# Mutating a nanobody against a Clostridioides difficile endonuclease

A tyrosine on a helix of the Clostridioides difficile endonuclease offers a binder both an aromatic ring and a hydroxyl group. The site around it includes a lysine, hydrophobic side chains, a strand and a terminal loop.

Target sequence: MYFTYIIRCKDDSLYTGYTSNIVRRMNEHKLGINSKYTRAKGFEKLEVYFVTNTKSNAMKLEYYIKKLTRNKKLSIIKTQVYL

Starting nanobody: QVQLVESGGGLVQAGGSLRLSCAASGNIGLLATVGWYRQTPGSQRELVATIDYEGGRFAGNTNYVDSVKGRFTISGDNAKNTVYLQMSSLKPEDTAVYYCNLRLDYEIRGREYDYWGQGTQVTVSS

Predicted complex (target, then binder):
Amino acid sequence: MYFTYIIRCKDDSLYTGYTSNIVRRMNEHKLGINSKYTRAKGFEKLEVYFVTNTKSNAMKLEYYIKKLTRNKKLSIIKTQVYL
Amino acid sequence: QVQLVESGGGLVQAGGSLRLSCAASGNIGLLATVGWYRQTPGSQRELVATIDYEGGRFAGNTNYVDSVKGRFTISGDNAKNTVYLQMSSLKPEDTAVYYCNLRLDYEIRGREYDYWGQGTQVTVSS
Repeated sequence: MYFTYIIRCKDDSLYTGYTSNIVRRMNEHKLGINSKYTRAKGFEKLEVYFVTNTKSNAMKLEYYIKKLTRNKKLSIIKTQVYL
Repeated sequence: QVQLVESGGGLVQAGGSLRLSCAASGNIGLLATVGWYRQTPGSQRELVATIDYEGGRFAGNTNYVDSVKGRFTISGDNAKNTVYLQMSSLKPEDTAVYYCNLRLDYEIRGREYDYWGQGTQVTVSS
């Protein structure tokens, strides 16, 4: 089982990633470990995550989410539904 | 929310052809599997064919149940958000209600999303 996620950083920026272990990865972001992005910008909160059965689908979700505008990402976060 | 509207069913002679359409309204999502199922009275719905949807377009990966291979073709029109089932060499055994289905290939907030049309009758006479 795989997770694709959007987190909010303390500078209000949004970061997208995927992981096989959402709890471990969020703790890494909180501590600024294994992510230059959240170490530099600070972890604020996990905004939303998607669950997939395959790594391939998690990577595809990450790819397509990263191509979305900020407004579309905010719409997902606000409604917590897919595009 | 996605709504699916099927059309194109009807009565056709054995050996004939028919094209079913499934128009999707609303936002399909980022990854989905769209397809056709069919059902006869007293039986469960059976898969007929699927096509993948990725990032706003119908992708080329398709699948068919063995009984329709070589006779049916599934395709998508990205501009119309519509999936077609071209049925050829129809047999009386193909008589059924045909349903369009859209399933997201991910969960969000612990929910799976699976949408069905109302169905369209296909009747193949001898």

All structures and outcomes here come from computation, not from measurement. Numbering is sequential along each chain, and residues belong to the nanobody unless marked as the target's. Each candidate is compared with the parent sequence, the best design so far.

## 1. R109K

Problem: R109 in CDR3 rests against target loop residue Q80. What does lysine do here?

Solution: The predicted effect is neutral, so the parent stays. K109 keeps the positive charge and the contact, although neighbouring I108 loses touch with target Q80.

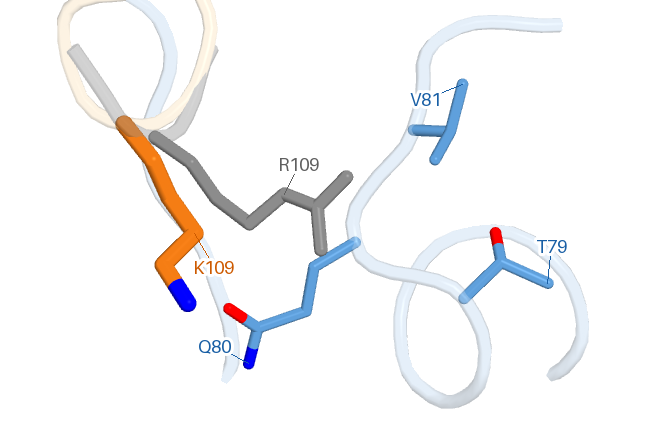
R109K beside target T79, Q80 and V81, with the old side chain gray, the new one orange and target residues blue. Dashes in these pictures mark polar contacts in a single prediction; some don't hold up in repeat predictions, and the text doesn't count them.

## 2. N27Q+E107K

Problem: N27 in CDR1 touches target L83, while E107 in CDR3 forms a backbone-to-backbone hydrogen bond with target V51. How do a longer amide and a reversed charge fare?

Solution: This candidate is predicted to bind better and becomes the parent. K107 keeps the backbone bond, Q27 has no stable contact, and I108 leaves target V81. These contacts do not explain the gain, and neither mutation can be credited alone.

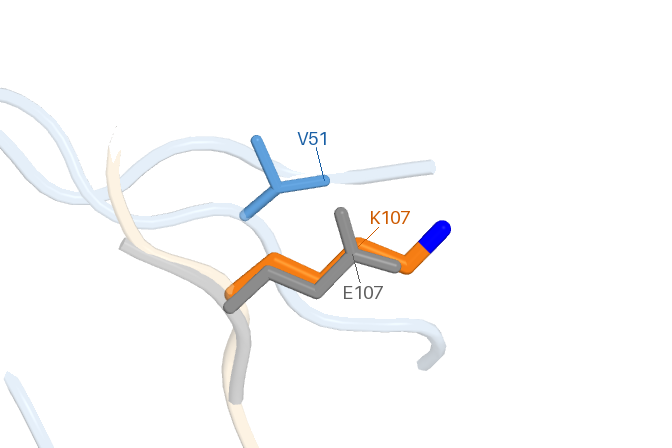
E107K beside target V51.

## 3. L31Y+R109I

Problem: L31 in CDR1 nestles among target helix residues N57, K60, L61 and Y64, and R109 meets target Q80. What follows from tyrosine and isoleucine?

Solution: The predicted effect is strongly negative, and the model cannot place the nanobody reliably. Tyrosine may crowd the helix, but its effect cannot be separated from that of R109I.

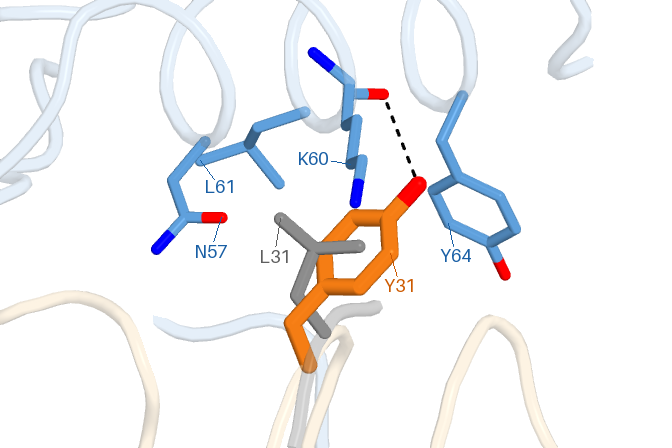
L31Y among target N57, K60, L61 and Y64.

## 4. L31D

Problem: What if L31, lying against those same four helix residues, alone becomes aspartate?

Solution: The candidate is far less likely to bind, by the model. No dependable pose emerges, probably because a short, charged side chain loses leucine's nonpolar packing and is costly to bury.

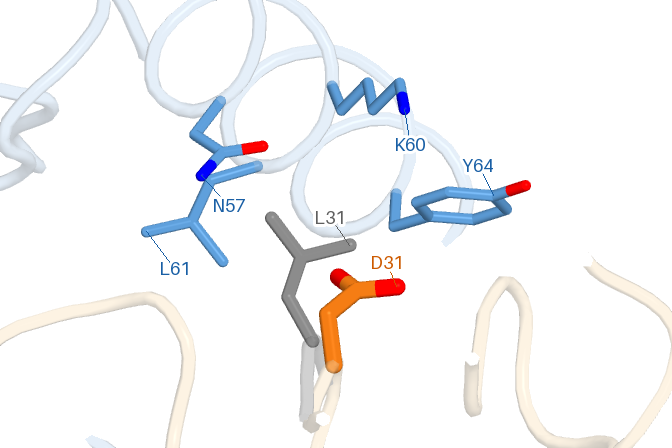
L31D laid onto the parent's pose, with target N57, K60, L61 and Y64.

## 5. R109K

Problem: With N27Q+E107K in place, R109 still leans on target Q80. How does lysine compare?

Solution: Predicted binding is about the same, and the parent is retained. K109 hydrogen-bonds to target Q80, apparently an even trade for arginine's packing.

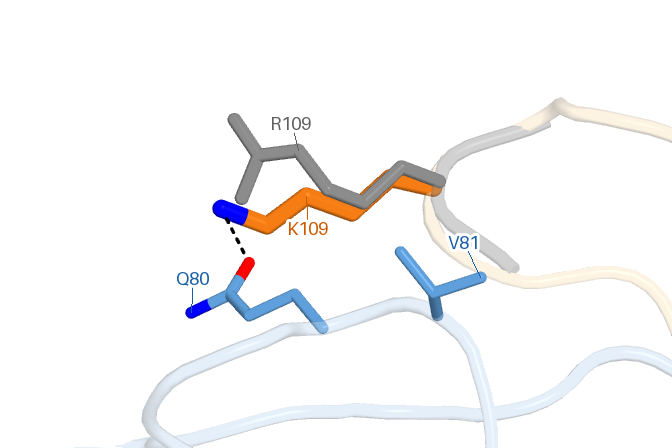
R109K near target Q80 and V81.

## 6. D105Y+I108K

Problem: In CDR3, D105 grazes target V51, T52 and N57, while I108 sits against target strand residue F50. What do tyrosine and lysine bring?

Solution: The pair is predicted to bind much worse. The nanobody shifts, with Y105 meeting target N57 and K60 and K108 hydrogen-bonding to target Q80. L30 trades target I65 for I76 and Y113 gains target T52 and N53, but L31 loses its packing with target N57, as does E54 with target K60. Losing hydrophobic cover on target F50 is a plausible cause, though the bulky Y105 may contribute.

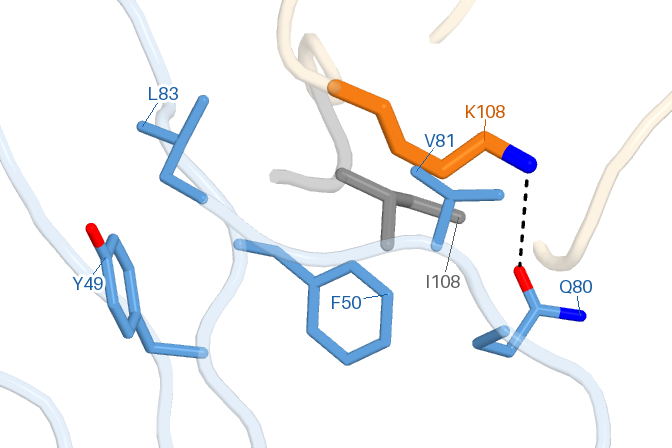
I108K with target Y49, F50, Q80, V81 and L83.

## 7. E54F+G55F

Problem: E54 in CDR2 lies against target K60 and Y64, forming a salt bridge with the first and a hydrogen bond with the second. G55 just brushes target Y64. How do two phenylalanines fare?

Solution: By the model, binding is far less likely, and no trustworthy pose is found. Lost polar bonds and added bulk could both be responsible.

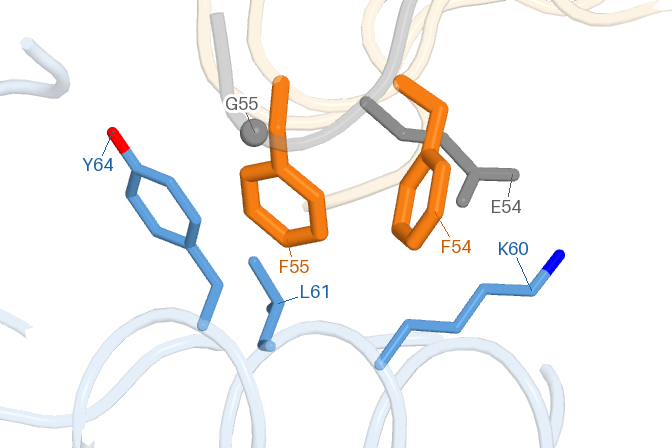
E54F+G55F beside target K60, L61 and Y64.

## 8. R111Y

Problem: R111 in CDR3 makes only glancing contact with target V81. Does tyrosine change anything?

Solution: The prediction is essentially unchanged, so arginine stays. Y111 finds no lasting partner, and there was probably little contact to lose.

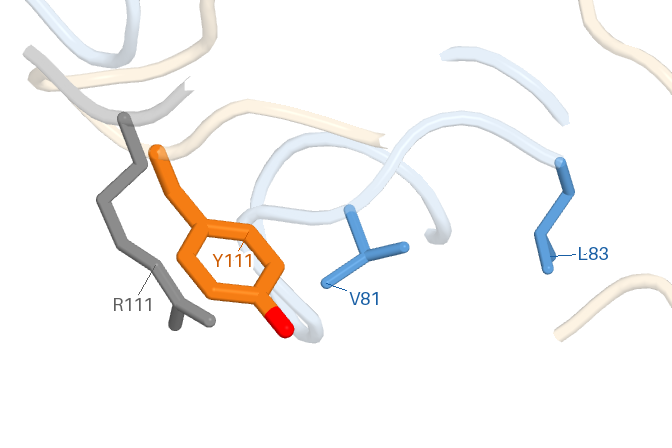
R111Y near target V81 and L83.

## 9. G55I

Problem: G55 scarcely reaches target Y64. What happens when it gains an isoleucine side chain?

Solution: The predicted effect is negative, even though I55 now presses against target Y64. The loop may need glycine's backbone freedom, which would also fit candidate 7.

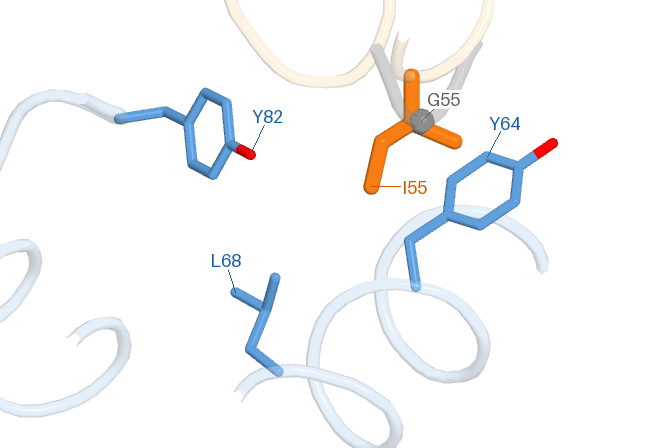
G55I with target Y64, L68 and Y82.

## 10. L30K

Problem: L30 in CDR1 covers target helix residues L61 and I65. What does lysine do in its place?

Solution: This candidate is predicted to bind far worse. K30 lies against target Y64 and L83 instead, and L31 loses target Y64. The charge likely suits the hydrophobic patch poorly, disturbing both positions.

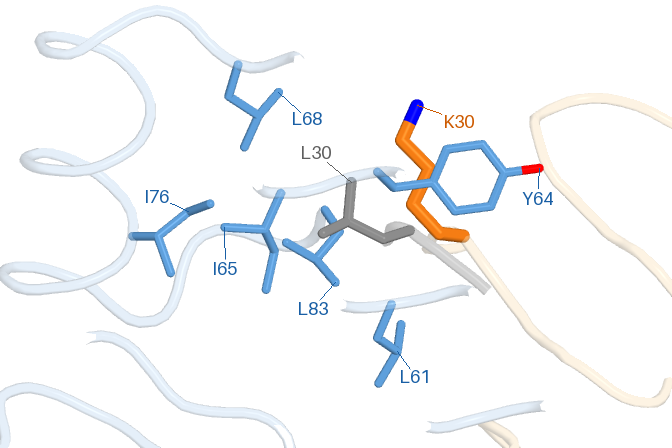
L30K among target L61, Y64, I65, L68, I76 and L83.

## 11. E54D+D105N

Problem: E54 bonds with target K60 and Y64, and D105 skims target V51, T52 and N57. What comes of shortening one acid and neutralizing the other?

Solution: The model makes this candidate less likely to bind. D54 keeps the salt bridge and hydrogen bond but no longer packs against target K60, while N105 stays marginal. Shorter reach at 54 may matter, but neither mutation is isolated.

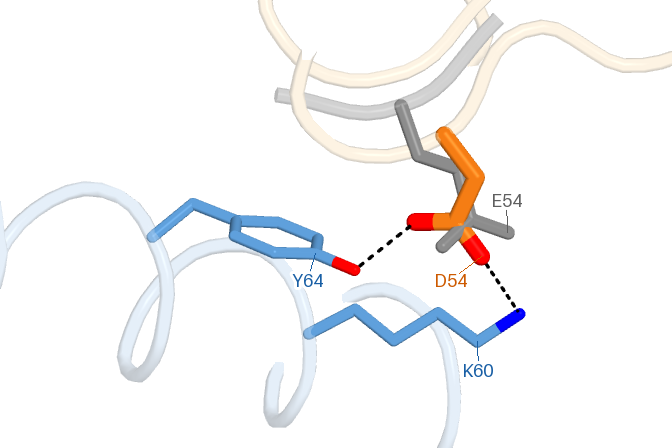
E54D beside target K60 and Y64.

## 12. D105L

Problem: D105 has only faint contact with target V51, T52 and N57. How does leucine compare?

Solution: The predicted effect is positive, and D105L joins the parent sequence. L105 touches the same residues just as lightly, so contacts do not explain the gain. Leucine may suit a partly sheltered position better than a charge does.

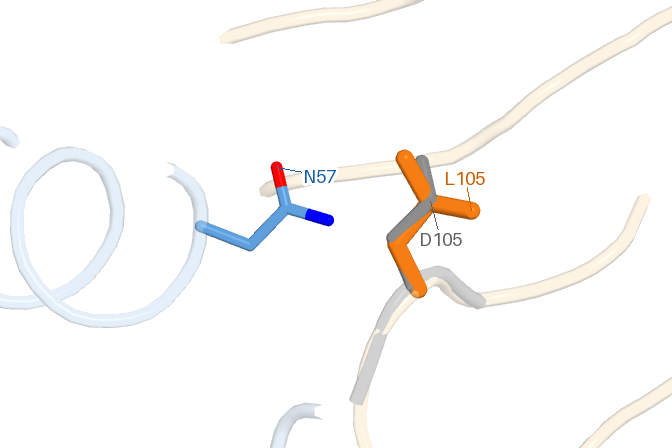
D105L beside target N57.

## 13. E54Q+Y113W

Problem: E54 holds its bonds to target K60 and Y64, and Y113 in CDR3 rests on target L83. What do a neutral amide and a larger ring do?

Solution: Together they are predicted to bind worse. Q54 touches target Y64 but loses both polar bonds, and W113 leaves target L83, only grazing target V51. Either loss could account for the result.

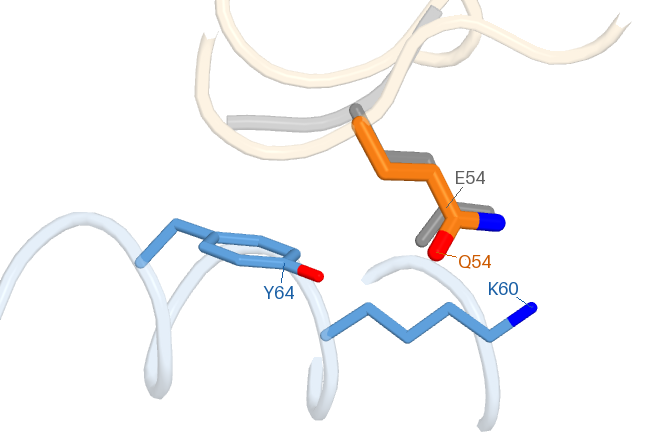
E54Q beside target K60 and Y64.

## 14. E54F

Problem: What if phenylalanine replaces E54, the partner of target K60 and Y64, with G55 left intact?

Solution: Binding is less likely, by the model. F54 lies against target Y64 without either polar bond. New packing of Q27, L30 and I108 against target L83, F50 and V48, respectively, apparently cannot compensate.

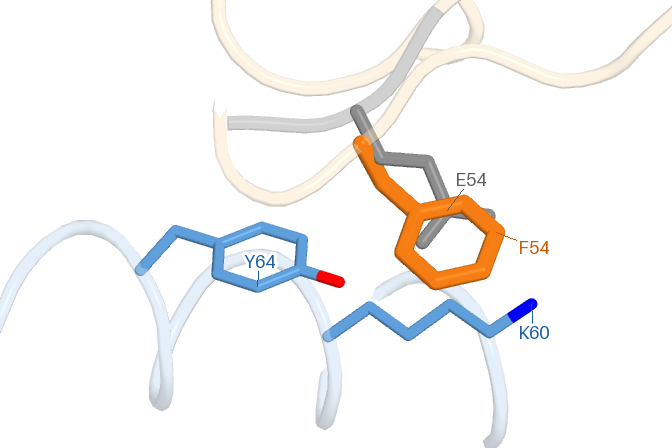
E54F beside target K60 and Y64.

## 15. K107L+Y113F

Problem: K107 pairs its backbone with target V51, and Y113 touches target L83. How do two less polar side chains fare?

Solution: The predicted effect is negative. L107 keeps the backbone bond and adds packing with target V51, while F113 has no persistent contact. Losing the charge at 107 or the contact at 113 may outweigh that addition.

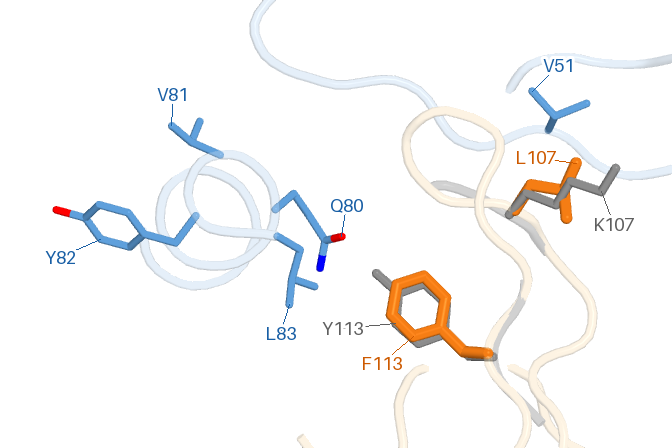
K107L+Y113F with target V51, Q80, V81, Y82 and L83.

## 16. R109K

Problem: R109 lies against target Q80 in a parent that now includes D105L. What does lysine do in this setting?

Solution: The candidate is predicted to bind better and becomes the parent. K109 only brushes target Q80, but I108 gains target V48, and R111 settles against target L83 and hydrogen-bonds to its backbone. Since R109K is neutral in earlier parents, the benefit probably depends on how its neighbours adjust in this one.

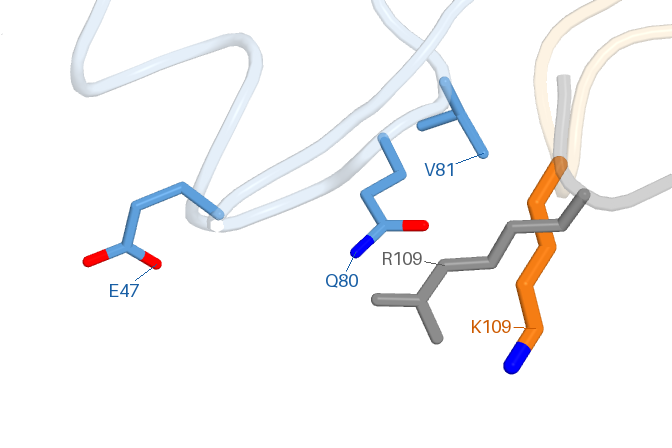
R109K near target E47, Q80 and V81.

## What this target wants from a binder

The best design carries N27Q+D105L+E107K+R109K. It is predicted to bind far better than the starting nanobody, with a confidently modelled interface.

Final sequence: QVQLVESGGGLVQAGGSLRLSCAASGQIGLLATVGWYRQTPGSQRELVATIDYEGGRFAGNTNYVDSVKGRFTISGDNAKNTVYLQMSSLKPEDTAVYYCNLRLLYKIKGREYDYWGQGTQVTVSS

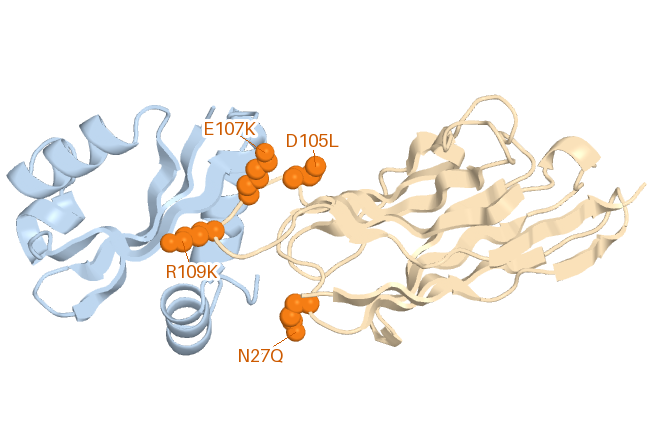
The final complex, with the target pale blue, the nanobody pale orange and side chains that differ from the start as orange spheres.

Along the target helix, the predictions favor hydrophobic leucines at 30 and 31, the first against target L61 and I65 and the second among target N57, K60, L61 and Y64. They favor glutamate at 54, with the charge and reach to engage target K60 and Y64, and glycine beside it.

Along the target strand, the favored design places aromatic Y106 against target F50 and L61, places aliphatic I108 against target V48 and F50, and pairs the K107 backbone with target V51. At the margins, L105 meets target N57 and R111 meets target L83, while lysine at 109 helps only in some contexts.

The predictions disfavor charge in place of the CDR1 leucines, loss of the acid at 54 and bulk at 55. Tyrosine at 31, lysine at 108 and replacements for Y113 also look unfavorable, though that evidence comes only from paired mutations.